Designing an antibody Fv against glucose 1-dehydrogenase from Bacillota

Target sequence: MANGNKVAIITGGGSGLGQSTAFRLAEEKVNIVVVDISEEGGKETVEMVKKLGVEAIFIKADVSKQEDVKNMSIKR

Starting design, with each chain numbered sequentially: VH: EVQLQQSGAELVRAGSSVKMSCKASGYDFTKYFYNWVKQRPGQGLEWIGYISLYYDYTKYNEKFKGKTTLTVDKSSSTAYMQLRSLTSEDSAVYFCARTGLRPFGEGLDYWGQGTTLTVSS VL: DISMTQGTSSLSARLGDRVTISCRASQDIEGFLNWYQQKPDGTVSLLIYYASNLKSGVPSRFSGSGSGTDYSLTISTLEQEDIATYFCQQNLDRKWTFGGGTKLEIK

Here is the predicted structure of the unmutated complex.
């Protein structure tokens, strides 16, 4: 079954290197959260990695903008 | 030995349908995506779509949605492509080719010999 | 859609020459670029995957390079059997696309 306590958040997981990473981690039974601006690509990744026996969800987000905001500040 | 053997050339009338086959041998049929690629004379290659038994997943290039249906048969280790409502634009050589379970980062590593389709009016 | 441009549609060279075939993508494809050879009899085979990895069984005179939008296939010493059309292909996004091909002929 899935690698119980482990969850990976994969930014850009709807295509390219992010998608490749999602498949590799799912093969090691890590549960996956796919974050991507592409709903079609992100949902495709989630659908496939679930077949590898893990749990997965898709979150639509523009990670480049979120990363820029987060890099500017972490408020106390 | 990995081999993809495609069905023979087809000569068909416009408006009809055709179904081509791609029989795999020498490896575990279920561990690959089966891709179809169109090549018209004097034109490049166009990816049509892929299908996987392992993922129970089929994806089409939008240009070919409605024109094509991809299926697979595990018991015969054969992938199929059906083209419907044929026109002269469908006259081409059609290849099947495989990719691994990670279709990104790996190429179409083995190709069938191609099936020539000629659509007559 | 990611378009793939091969700037040269036809190229002639002599046996023993070093030949380079170019491919440009309309956007960064992160190295997700493959090269295929189509022989005159129509058979297609993979040469290079992920920009620079040589497929097992492909002669070492073939090599791939590039990154971002610009990629190249090089034949270090052209041989008679290399008469073929060469296609690049991106497999980054959800709709895979091919370059228009470069037909290589030997003088």
């Amino acid at each position: 079954m899935a690698n119980g306590n482990k969850v990976a958040i994969i930014t850009g997981g709807g295509s390219g290197l992010g998608q490749s990473t999602a498949f590799r981690l799912a093969e090691e039974k890590v549960n996956i959260v796919v974050v991507d601006i592409s709903e079609e690509g992100g949902k495709e990744t989630v659908e496939m990695v679930k077949k590898l026996g893990v749990e997965a969800i898709f979150i639509k987000a523009d990670v480049s903008k979120q990363e820029d905001v987060k890099n500017m500040s972490i408020k106390r | 030995e990995v081999q993809l053997q495609q069905s023979g050339a087809e000569l068909v009338r416009a408006g009809s349908s055709v179904k081509m086959s791609c029989k795999a041998s020498g490896y575990d049929f279920t561990k690959y995506f089966y891709n179809w690629v169109k090549q018209r004379p004097g034109q490049g290659l166009e990816w049509i779509g892929y299908i996987s038994l392992y993922y129970d997943y089929t994806k089409y290039n939008e240009k070919f949605k409605g024109k094509t249906t991809l299926t697979v048969d595990k018991s015969s280790s054969t992938a199929y492509m059906q083209l419907r409502s044929l026109t002269s634009e469908d006259s081409a050589v059609y290849f099947c080719a495989r990719t691994g379970l990670r279709p990104f980062g790996e190429g179409l590593d083995y190709w069938g010999q191609g099936t020539t389709l000629t659509v007559s009016s | 859609d990611i378009s793939m441009t091969q700037g040269t549609s036809s190229l002639s060279a002599r046996l023993g020459d070093r030949v380079t075939i170019s491919c440009r993508a309309s956007q960064d494809i992160e190295g997700f670029l493959n090269w295929y050879q189509q022989k005159p009899d129509g058979t297609v085979s993979l040469l290079i995957y992920y920009a620079s990895n040589l497929k097992s069984g492909v002669p070492s005179r073939f090599s791939g390079s590039g990154s971002g939008t610009d990629y190249s296939l090089t034949i270090s010493t052209l041989e008679q059997e290399d008469i073929a059309t060469y296609f690049c292909q991106q497999n980054l996004d959800r709709k895979w696309t091919f370059g228009g091909g470069t037909k290589l002929e030997i003088k």

All structures and binding outcomes here are computed predictions, not measurements.

Would a mutant with heavy Y55R and light R94W be preferred over the starting design? No, its predicted binding is far worse, and it finds no reliable pose. In CDR-H2, heavy Tyr55 lay against target Phe23, Met48, Lys51 and Leu52, a largely greasy patch that probably suits arginine poorly. In CDR-L3, light Arg94 formed salt bridges with target Glu40 and Glu44, which tryptophan cannot do. Either replacement could be responsible.

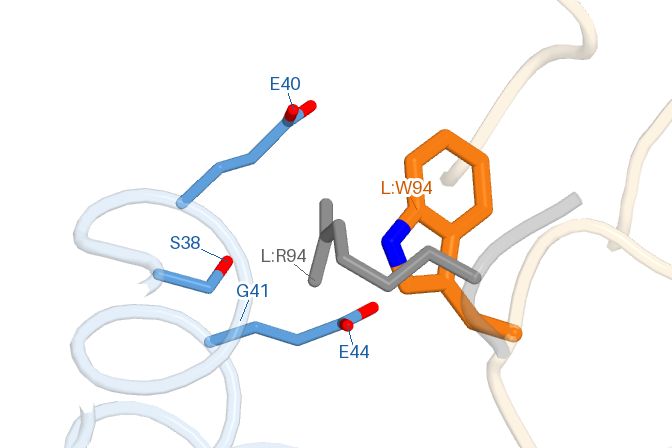
Light R94W, laid onto the earlier pose near target Glu40 and Glu44, with the old side chain gray, the new one orange and target residues blue. Dashes in these pictures mark polar contacts in a single prediction; some don't hold up in repeat predictions, and the text doesn't count them.

True or false: would heavy K59N with heavy F104S outperform the starting design? False, they are predicted to tie. Heavy Asn59 gives up lysine's salt bridge to target Glu44. In CDR-H3, heavy Ser104 trades packing on target Gln19 and Ser20 for a hydrogen bond to Gln19, while its neighbours gain contacts. Gains and losses may cancel.

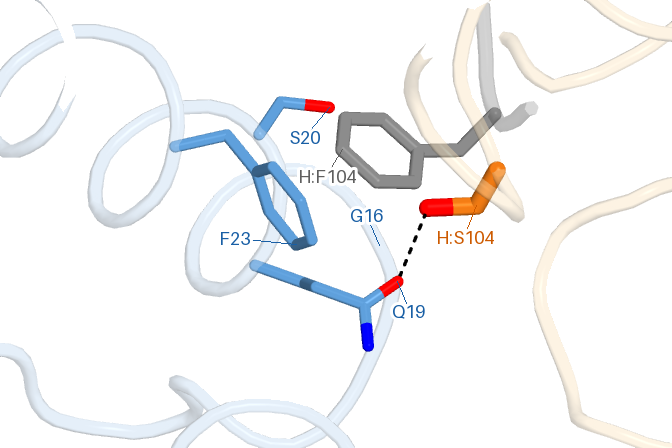
Heavy F104S near target Gln19 and Ser20.

Does light L92N with light R94Y help or harm predicted binding? Neither, really. Light Asn92 keeps the hydrogen bond to target Gly16, which runs between backbones and needs no particular side chain. Light Tyr94 rests on target Glu40 but loses both salt bridges, so these seem dispensable, or are offset by new packing elsewhere.

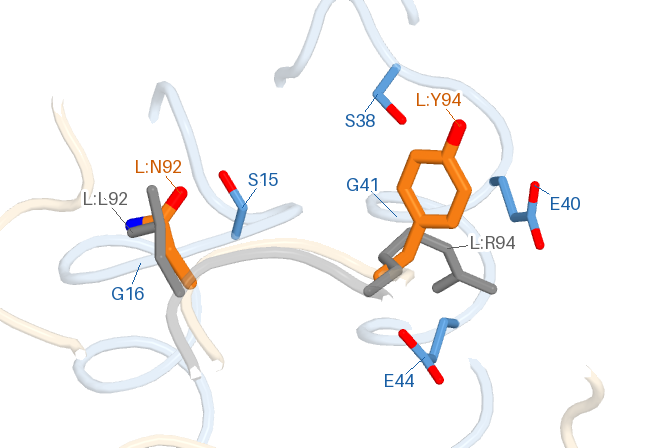
Light R94Y and L92N near target Gly16, Glu40 and Glu44.

Would heavy D56A with heavy F104E be preferred over the starting design? Yes, this mutant is predicted to bind better and becomes the best design so far. Heavy Ala56 packs against target Lys51, which aspartate only grazed. Heavy Glu104 lies along target Leu17 and hydrogen-bonds to Ser20, a polar interaction unavailable to phenylalanine. The credit cannot be divided between them.

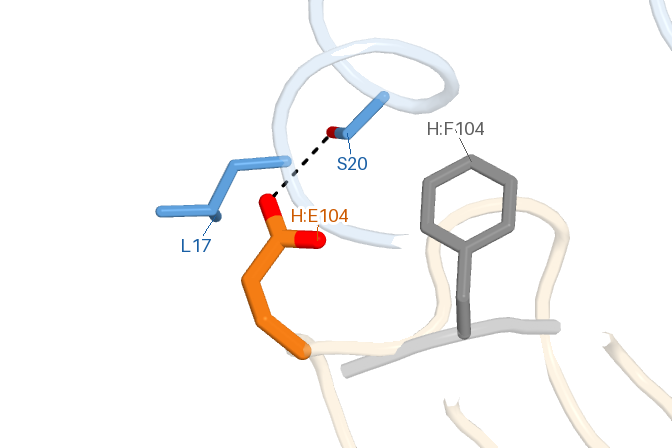
Heavy F104E near target Leu17 and Ser20, with the old binder laid onto the new pose.

True or false: would adding heavy R102Y outperform the best design so far? True, modelled binding improves, and the replacement is kept. In CDR-H3, heavy Arg102 had a salt bridge to target Glu27 but sat close to the like charge of target Arg24. Tyrosine keeps the packing on target Ser20 and Arg24, adds Phe23 and hydrogen-bonds to Glu27. Relief from repulsion and broader packing plausibly explain the gain.

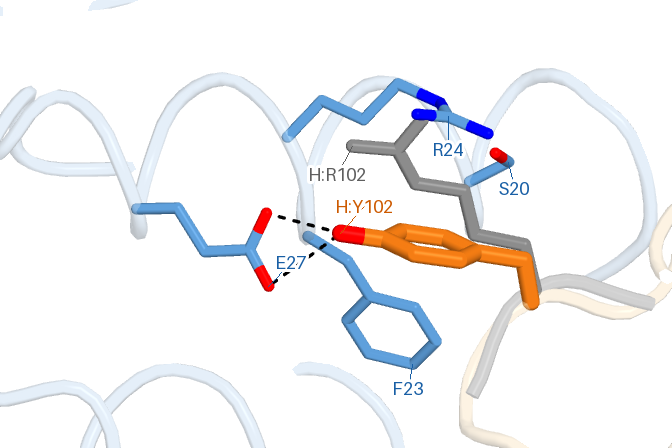
Heavy R102Y among target Ser20, Phe23, Arg24 and Glu27.

Does heavy Y55F with heavy L108E help or harm? It helps predicted binding, and both are carried forward. Heavy Tyr55 had come to pack only on target Leu52, whereas phenylalanine also reaches Phe23 and Met48, perhaps settling more easily without the hydroxyl. Nearby, heavy Tyr54 gains a hydrogen bond to target Glu27, and heavy Lys59 a salt bridge to Glu40. Heavy position 108 has no lasting target contact before or after, but an indirect contribution remains possible.

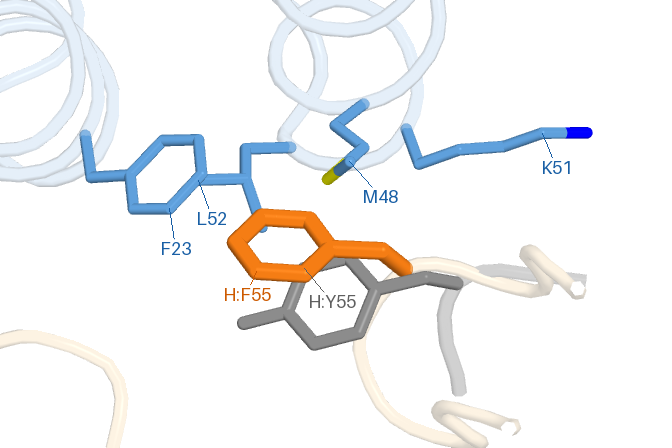
Heavy Y55F near target Phe23, Met48 and Leu52.

Would heavy A56I with light D93N be preferred over the best design so far? No, neither is predicted to bind better. Heavy Ile56 packs on target Lys51 as alanine did and adds a backbone hydrogen bond, to no evident benefit. Light position 93 only skims the target with either side chain.

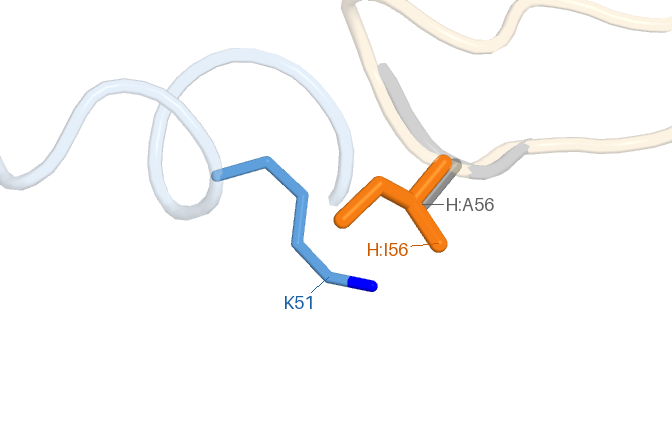
Heavy A56I beside target Lys51.

True or false: would heavy K31R with light L92Y outperform the best design so far? False, the prediction is a tie. In CDR-H1, heavy Arg31 simply preserves lysine's salt bridge to target Glu27. Light Tyr92 keeps the backbone bond to target Gly16, packs on it and adds a hydrogen bond to Ser15. The contacts do not explain why these additions bring nothing.

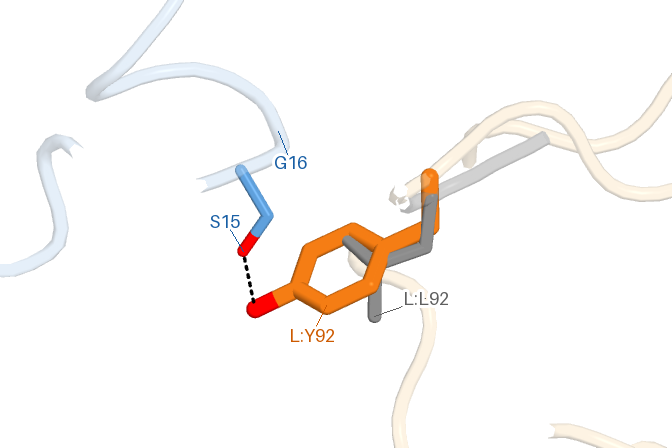
Light L92Y beside target Ser15 and Gly16.

Does heavy Y57I with light R94G help or harm? It harms predicted binding severely, leaving no dependable model of the complex. In CDR-H2, heavy Tyr57 hydrogen-bonded to target Glu44 and lay across Glu44, Glu47 and Met48, and isoleucine has neither its hydroxyl nor its reach. Light Arg94 had been hydrogen-bonding to target Gln19, and glycine removes that side chain and may loosen the loop. Both could contribute.

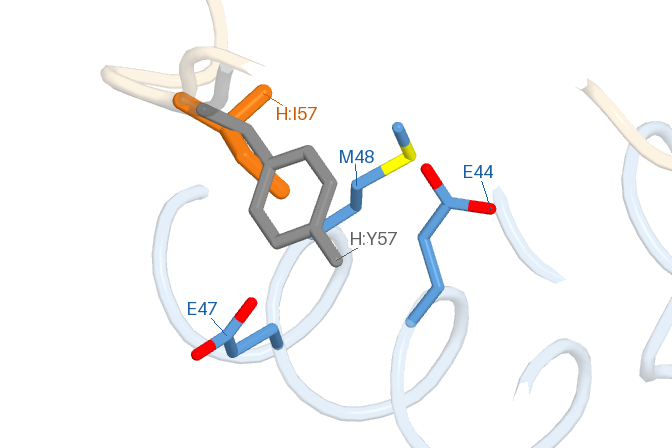
Heavy Y57I near target Glu44, Glu47 and Met48.

Would heavy Y57Q alone be preferred? No, the best design so far is predicted to bind better. Glutamine retains the hydrogen bond to target Glu44 and the contact with Met48, but stops packing on Glu44 and Glu47. Heavy Lys59 also loses its salt bridge to target Glu40. The broad ring therefore seems to matter beyond its hydrogen bond.

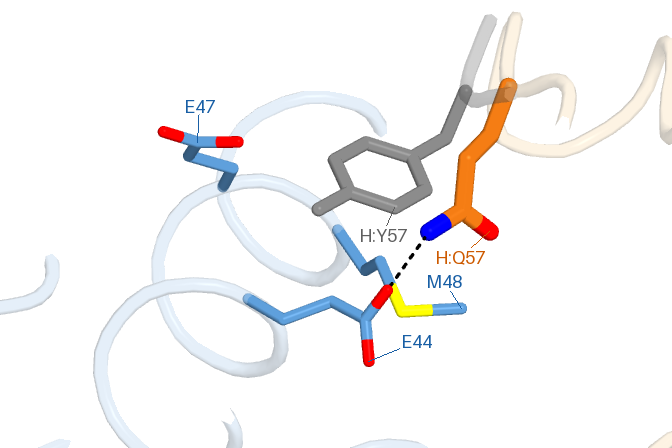
Heavy Y57Q near target Glu44, Glu47 and Met48.

True or false: would heavy A56G with heavy Y102F outperform the best design so far? False, they come out about level in predicted binding. Heavy Gly56 all but loses touch with target Lys51. Heavy Phe102 drops the hydrogen bond to target Glu27 but still covers Ser20, Phe23 and Arg24, suggesting that the ring does most of the work there.

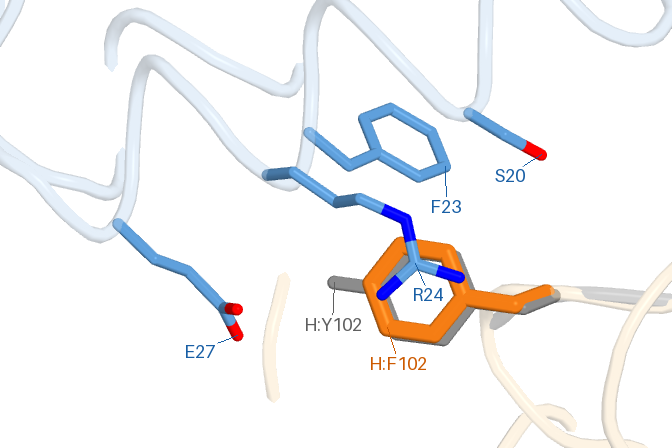
Heavy Y102F among target Ser20, Phe23, Arg24 and Glu27.

Does heavy Y54S with heavy Y102R help or harm? It harms modelled binding. Heavy Ser54 loses tyrosine's hydrogen bond to target Glu27 and most of its contact with Leu52. Heavy Arg102 packs only on target Ser20 and returns a positive charge beside Arg24, while a salt bridge that heavy Glu104 had formed with that arginine disappears. Both lost rings may count.

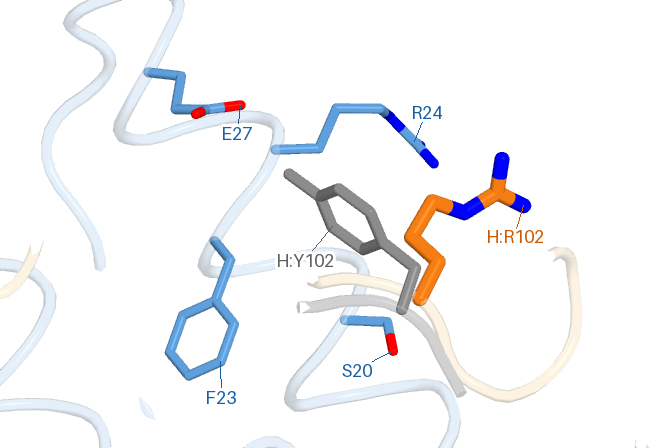
Heavy Y102R near target Ser20, Phe23, Arg24 and Glu27.

Would heavy F55D with heavy K59T be preferred over the best design so far? No, predicted binding is far worse, with no trustworthy pose. Aspartate puts a charge where heavy Phe55 covered target Phe23, Met48 and Leu52, and threonine cannot make heavy Lys59's salt bridges to target Glu40 and Glu44. An earlier mutant tolerated losing that lysine, and both charged replacements at heavy 55 accompanied collapse. Suspicion thus falls on position 55, though neither was tested alone.

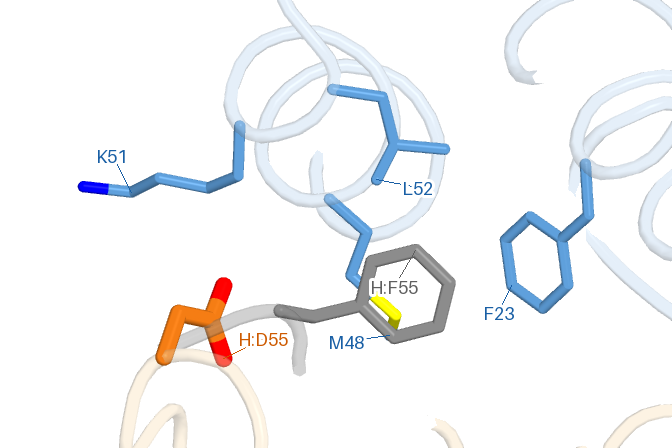
Heavy F55D, laid onto the earlier pose near target Phe23, Met48 and Leu52.

True or false: would heavy L101F outperform the best design so far? False, a tie is predicted. In CDR-H3, heavy Leu101 packed on target Phe23, while phenylalanine merely brushes Ser20, Phe23 and Glu27. This position seems to contribute little.

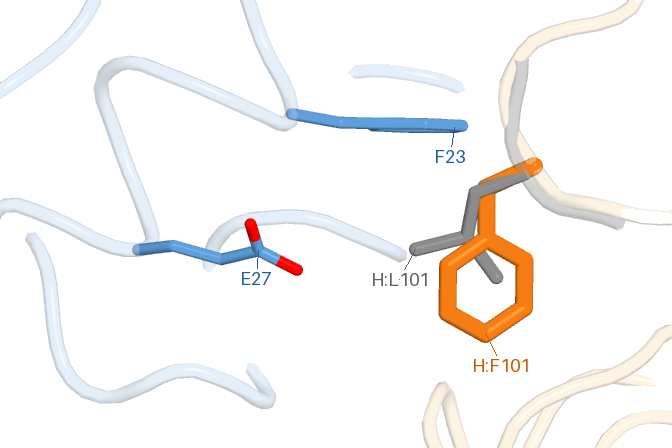
Heavy L101F near target Phe23 and Glu27.

Does heavy Y102R with light Y50R help or harm? It harms predicted binding. Light position 50, in CDR-L2, hardly reaches target Leu17 with either residue. Heavy Arg102 does form a salt bridge with target Glu27 this time, but loses packing on Ser20 and Phe23 and again sits near Arg24. Since this reverses an earlier gain, it is the likelier cause.

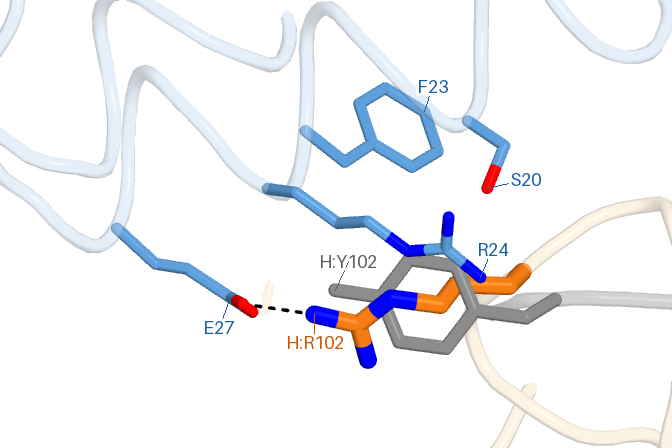
Heavy Y102R beside target Arg24 and Glu27.

Would heavy Y102D with light F32L be preferred? No, the best design so far is expected to bind better. Heavy Asp102 forms a salt bridge with target Arg24 but forfeits the ring's packing, and heavy Glu104 loses its bonds to target Ser20 and Arg24, perhaps through competition between the two acids. In CDR-L1, light Leu32 keeps contact with target Gly16 but loses Leu17, so the blame may be shared.

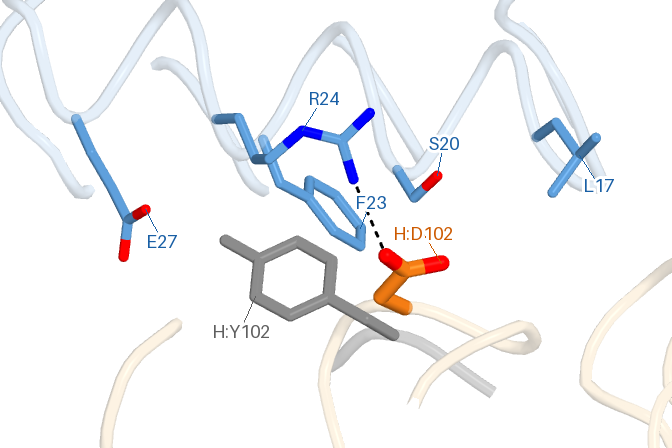
Heavy Y102D near target Ser20, Phe23, Arg24 and Glu27.

The best design overall carries heavy Y55F, D56A, R102Y, F104E and L108E, with the light chain unchanged. It has a confidently modelled interface and is predicted to bind far better than the start.

Final design: VH: EVQLQQSGAELVRAGSSVKMSCKASGYDFTKYFYNWVKQRPGQGLEWIGYISLYFAYTKYNEKFKGKTTLTVDKSSSTAYMQLRSLTSEDSAVYFCARTGLYPEGEGEDYWGQGTTLTVSS VL: DISMTQGTSSLSARLGDRVTISCRASQDIEGFLNWYQQKPDGTVSLLIYYASNLKSGVPSRFSGSGSGTDYSLTISTLEQEDIATYFCQQNLDRKWTFGGGTKLEIK

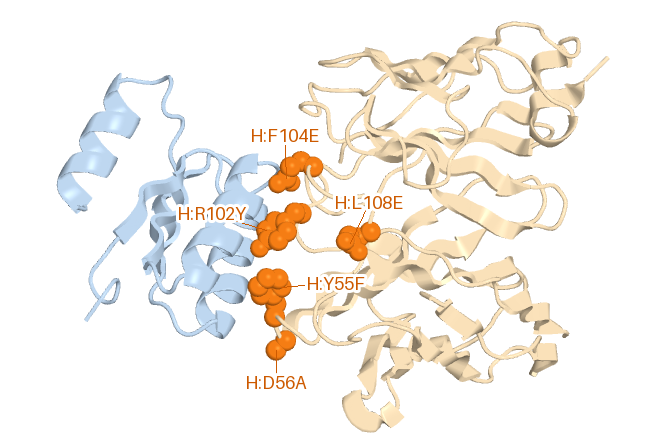
The final complex, with the target pale blue, the binder pale orange and side chains that differ from the start shown as orange spheres.

What does this target want from a binder? The predictions favor aromatic rings against its helices: phenylalanine at heavy 55 on target Phe23, Met48 and Leu52, tyrosine at heavy 57 across Glu44, Glu47 and Met48, and tyrosine or phenylalanine at heavy 102 over Ser20, Phe23 and Arg24. Single replacements support positions 57 and 102, while the case for 55 rests on paired ones.

Around these rings, the favored design has heavy Glu104 meeting target Ser20 and Arg24, heavy Tyr54 and Lys31 meeting Glu27, heavy Lys59 pairing with Glu40 and Glu44, and light Phe32 covering Gly16 and Leu17, although their separate contributions are unresolved. Heavy 56 and 101 and light 92 appear tolerant, with no gain from added bulk. The predictions argue against a charge of either sign at heavy 55 or 102, and against giving up the ring at heavy 57, even when a hydrogen bond survives.